Student: The target is an immunoglobulin-like domain-containing protein from Erysipelotrichales: MIKKKIKLIFLLLFLTLSGCYSFPKNNDNPLGLELTLSDITPTQLVLTCKQSHTNFSNEVTTDLHYWIQKYEDNKWKDLEYITQVFFDETVEYSIPKNGEYYWTLVWSGIYGDLTVGTYRVKKIFKYKDKEYEYYAKFKIE

The starting nanobody, numbered sequentially like the target, is: DVQLVESGGGLVQPGGSLRLSCAASESILKYVPMAWYRQGPGEQRELVAVIINPGDPHYADSVKGRFTISRDNAKNMVYLLMSNLRPEDTAVYYCNRPGVGPWGQGTQVTVSS

Tutor: Every structure and outcome here is computed rather than measured, with each effect drawn from comparing predicted interfaces.

Student: Would a design with Y31->Q and I52->W be preferred over the starting nanobody?

Tutor: No, its predicted binding is far worse. In CDR1, Y31 lies against target Y102, W103 and T104; in CDR2, I52 meets target Y93 and Y101. The mutant cannot be placed reliably, and neither mutation can be blamed alone.

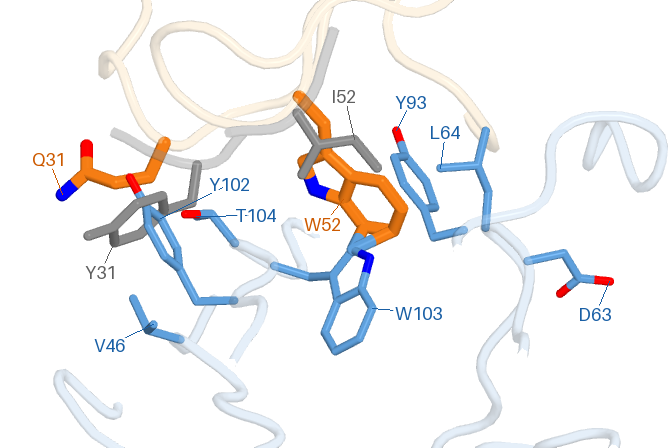
Y31->Q and I52->W near target Y93, W103 and T104, with old side chains gray, new ones orange and target residues blue. Dashes in these pictures mark polar contacts in a single prediction; a bond that most other predictions lack is treated as absent in the text.

Student: D56->W with R97->L: keep or toss?

Tutor: Either; predicted binding is about the same, so the parent stays. In CDR2, W56 loses aspartate's hydrogen bond to target Y101 but rests against that ring and target P96. In CDR3, L97 meets target V106, which arginine only grazed. Gains and losses may cancel.

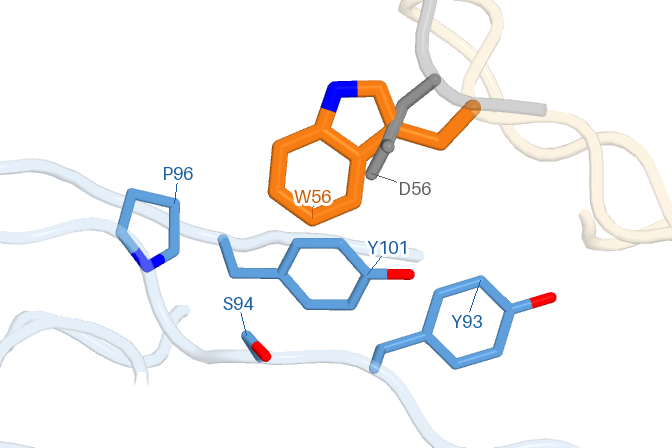
D56->W near target P96 and Y101.

Student: True or false: V32->E with P98->Q would outperform the parent.

Tutor: True, as modelled, and this becomes the parent. E32 loosens valine's contact with target T104. In CDR3, P98 touched target L64, whereas Q98 hydrogen-bonds to the target's T104 backbone, which proline's side chain cannot do. Binder N53 gains a bond to the target's Y102 backbone, while binder G99 loses one to target F86. The credit belongs to the pair.

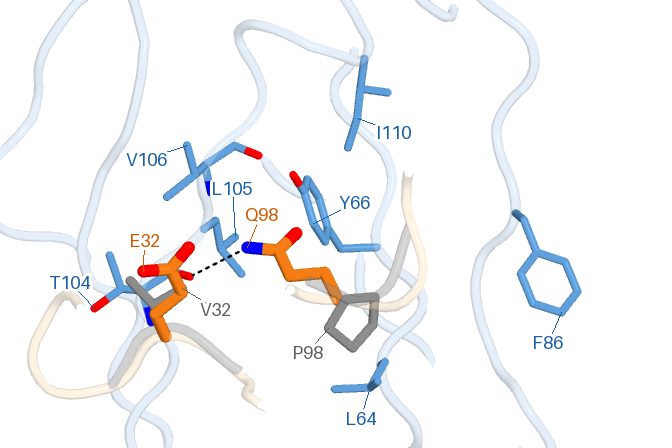
V32->E and P98->Q near target L64, T104 and V106.

Student: Would H58->E be preferred over this new parent?

Tutor: No, the parent is expected to bind far better. H58 in CDR2 sits against target V91 and Y93. The mutant has no dependable placement, perhaps because a carboxylate suits that hydrophobic patch poorly.

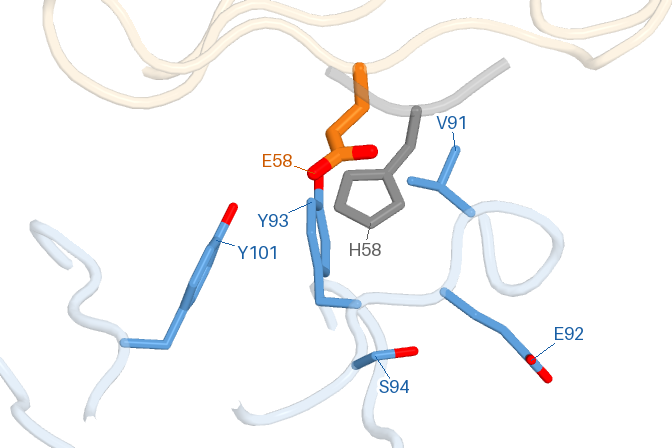
H58->E near target V91, E92 and Y93.

Student: Keep or toss Y31->R with I52->F?

Tutor: Toss; modelled binding drops sharply, leaving no trustworthy pose. The parent's Y31 covers target V46 and Y102 through T104, while its I52 nestles among target L64, Y93, Y101 and W103. Either the new charge or the added bulk could be responsible.

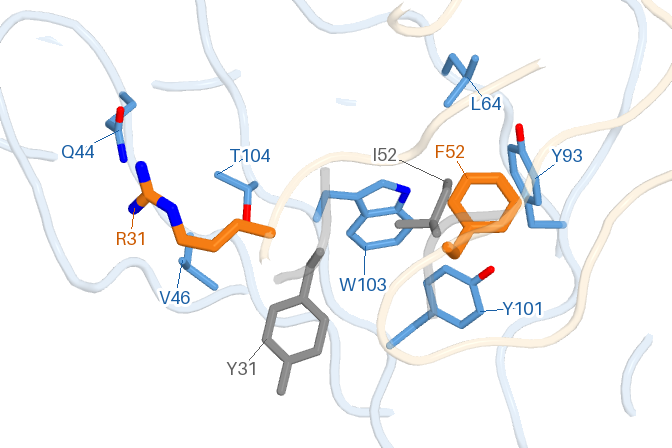
Y31->R and I52->F laid onto the parent's pose, near target V46, Y93 and W103.

Student: True or false: P33->S would beat the parent.

Tutor: False, it is predicted to fall far short. P33 in CDR1 leans on target L64, and the serine design finds no convincing pose. Proline probably supplies both a nonpolar surface and loop rigidity.

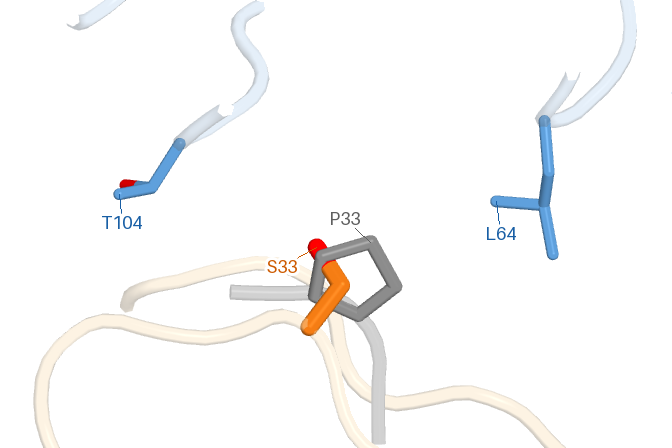
P33->S near target L64 and T104.

Student: Would I52->L be preferred?

Tutor: No, the parent's predicted binding is better. Leucine keeps target Y93 and Y101 but loses L64 and W103, and binder N53 loses its bond to target Y102. Leucine's different branching may shift the loop.

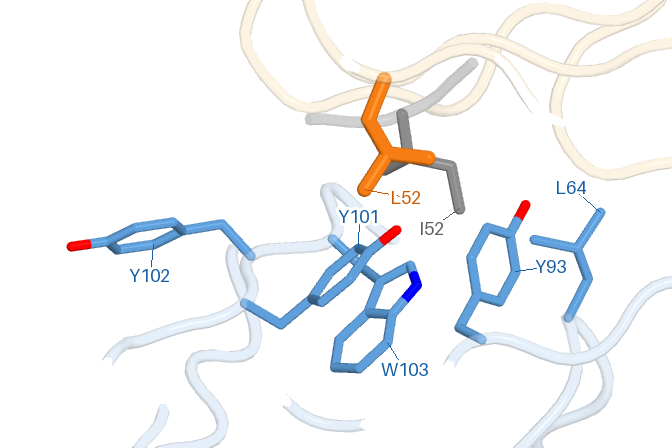
I52->L among target L64, Y93, Y101 and W103.

Student: And I52->A: keep or toss?

Tutor: Either; computed binding is essentially unchanged, so isoleucine stays. Alanine only brushes target Y93 and W103, while binder framework residue Y37 gains a hydrogen bond to target D88. Filling this aromatic site is apparently not essential.

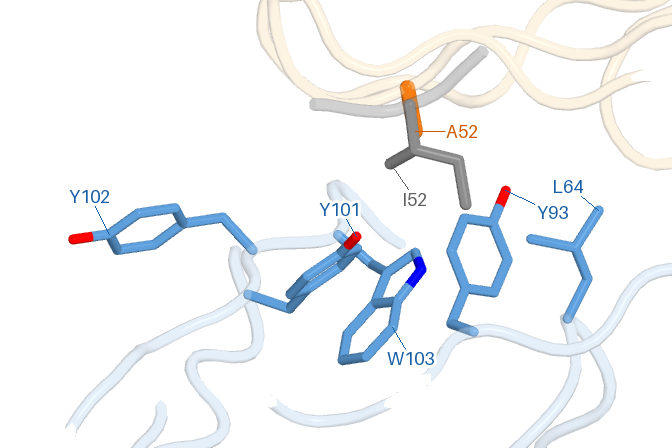
I52->A among target L64, Y93, Y101 and W103.

Student: True or false: L29->N would outperform the parent.

Tutor: False, it is predicted to underperform. L29 in CDR1 touches target T104. The asparagine design cannot be positioned with confidence, so its contacts offer no explanation.

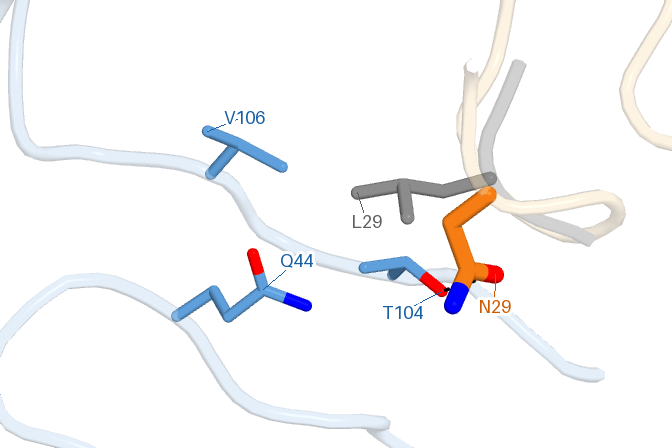
L29->N near target Q44, T104 and V106.

Student: Would Q98->F be preferred?

Tutor: No, the parent is expected to bind better. Phenylalanine trades the hydrogen bond to target T104 for contact with target L64 and D88, and CDR2 loses some packing. A bulky nonpolar ring may sit poorly beside that aspartate.

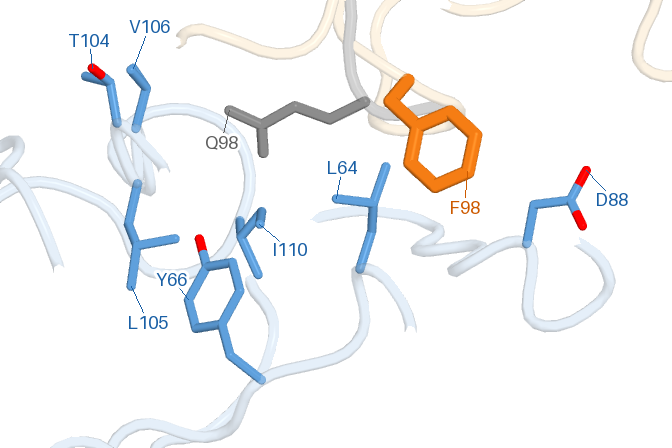
Q98->F near target L64, D88 and T104.

Student: L29->G: keep or toss?

Tutor: Keep; predicted binding improves, making this the parent. Glycine gives up most of leucine's contact with target T104, and binder Q98 loses its bond there. However, binder E32 now meets target V106, and binder Y37 hydrogen-bonds to target D88. Glycine may let CDR1 settle in a way leucine and asparagine do not.

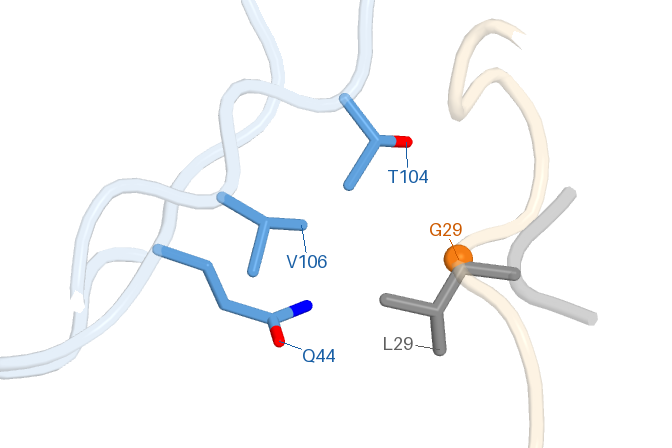
L29->G near target Q44, T104 and V106.

Student: True or false: Y31->F with E32->Y would beat that parent.

Tutor: False, it fares far worse in prediction, with no reliable pose. One mutation removes a hydroxyl from the ring lying along target Y102 through T104; the other puts a large ring where glutamate met target V106. Their effects cannot be separated.

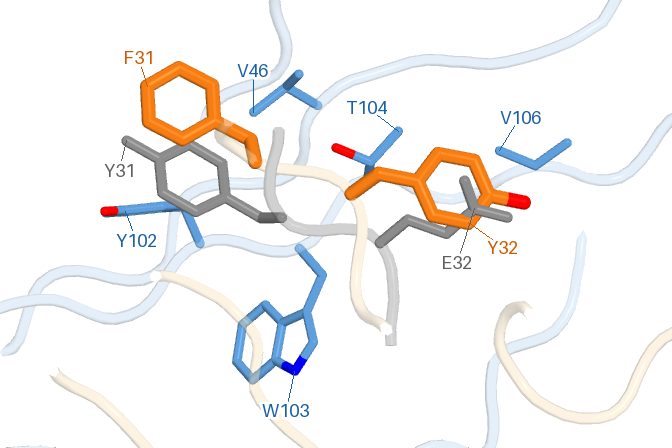
Y31->F and E32->Y near target Y102, T104 and V106.

Student: Would P102->G be preferred?

Tutor: Yes, it is predicted to bind better and is carried forward. Neither residue at this CDR3 position steadily touches the target, so the effect is probably indirect, through a freer backbone. Binder Q98 and G101 gain hydrogen bonds to the target backbone at D88 and Q84, respectively, and binder V100 reaches target G109, though CDR2 sheds some packing.

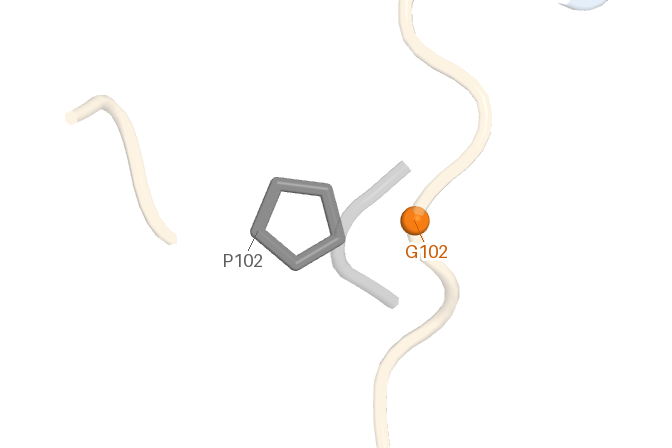
P102->G, with no target residue close enough to be drawn.

Student: Keep or toss E32->G?

Tutor: Toss; computed binding worsens greatly, and the pose becomes uncertain. Glycine removes the side chain resting on target V106 and may leave CDR1 too flexible.

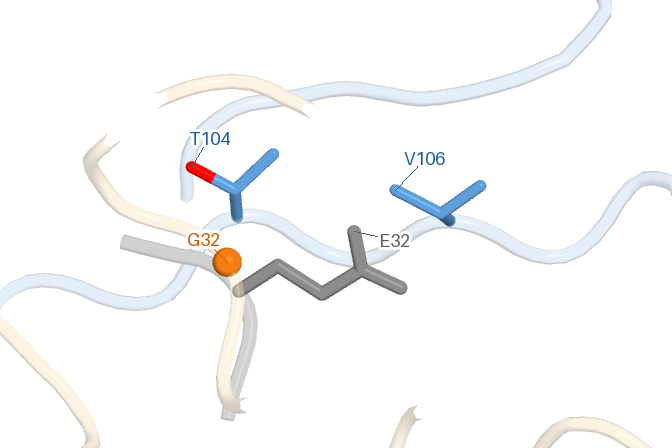
E32->G near target T104 and V106.

Student: True or false: I52->P with G101->R would outperform the parent.

Tutor: False, predicted binding is far weaker, without a credible pose. Proline might distort CDR2 where isoleucine meets the target's aromatic cluster, or arginine might disrupt glycine's backbone bond to target Q84.

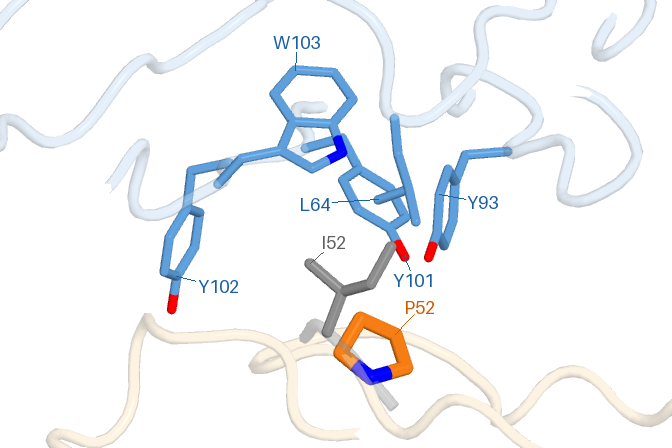
I52->P among target L64, Y93, Y101 and W103.

Student: Would N96->R be preferred?

Tutor: No, neither is predicted to bind better, so the parent stays. In CDR3, arginine lies against target F86, which asparagine hardly reached, but binder W103 loses its contact with that ring. One contact seems to replace another.

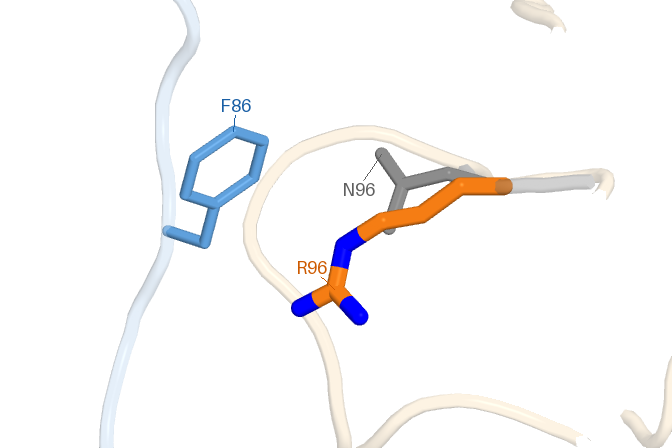
N96->R near target F86.

Student: G99->V: keep or toss?

Tutor: Either; modelled binding is about level, and glycine stays. Valine exchanges the backbone bond to target F86 for contact with target I110. CDR3 also loses its bonds to target Q84 and D88, while CDR2 regains packing against target V91 and Y101, which may compensate.

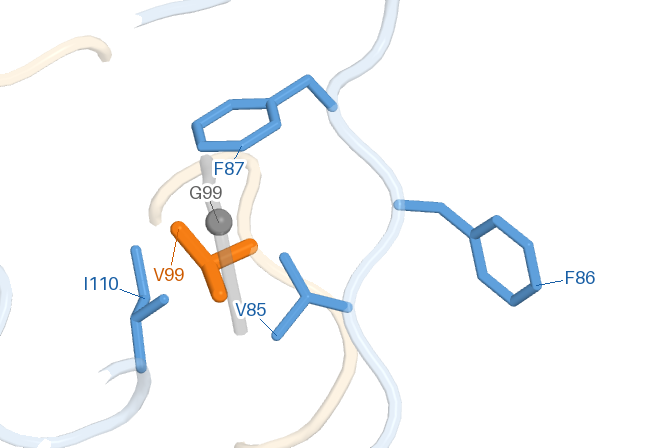
G99->V near target F86 and I110.

Student: Which design is best overall?

Tutor: The one carrying L29->G, V32->E, P98->Q and P102->G: DVQLVESGGGLVQPGGSLRLSCAASESIGKYEPMAWYRQGPGEQRELVAVIINPGDPHYADSVKGRFTISRDNAKNMVYLLMSNLRPEDTAVYYCNRQGVGGWGQGTQVTVSS

Its predicted binding is far better than the starting nanobody's, with moderate confidence in the modelled interface.

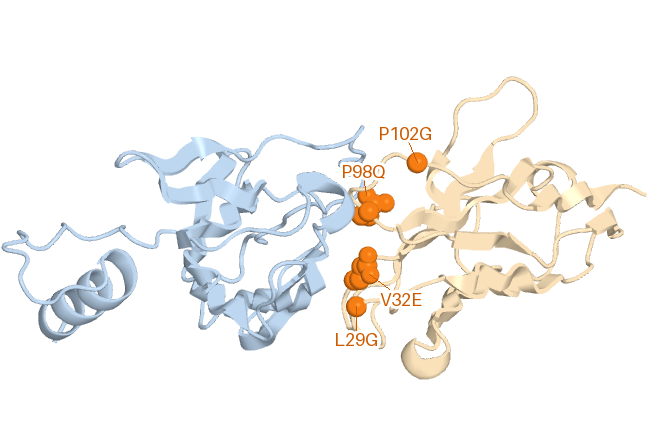
The whole final complex, target pale blue and binder pale orange, with side chains that differ from the start as orange spheres.

Student: What does this target want from a binder?

Tutor: The predictions favor covering the target strand from Y101 to V106 and its hydrophobic neighbors. In CDR1, that means tyrosine at 31, backbone-bonded to target T104, proline at 33 against target L64, and a side chain such as glutamate at 32 reaching target V106. In CDR2, isoleucine or alanine serves at 52, N53 bonds to the target's Y102 backbone, and histidine at 58 meets target Y93.

Along the target loop from Q84 to D88, they favor hydrogen bonds from binder Y37, Q98 and the CDR3 backbone, though packing can apparently replace some. Glycine helps at binder positions 29 and 102, where it makes little or no contact.

They disfavor asparagine at binder position 29, glycine at 32, serine at 33, leucine at 52, glutamate at 58 and phenylalanine at 98. Replacing Y31, or putting an aromatic residue or proline at 52, also looks risky, though that evidence comes only from paired mutations.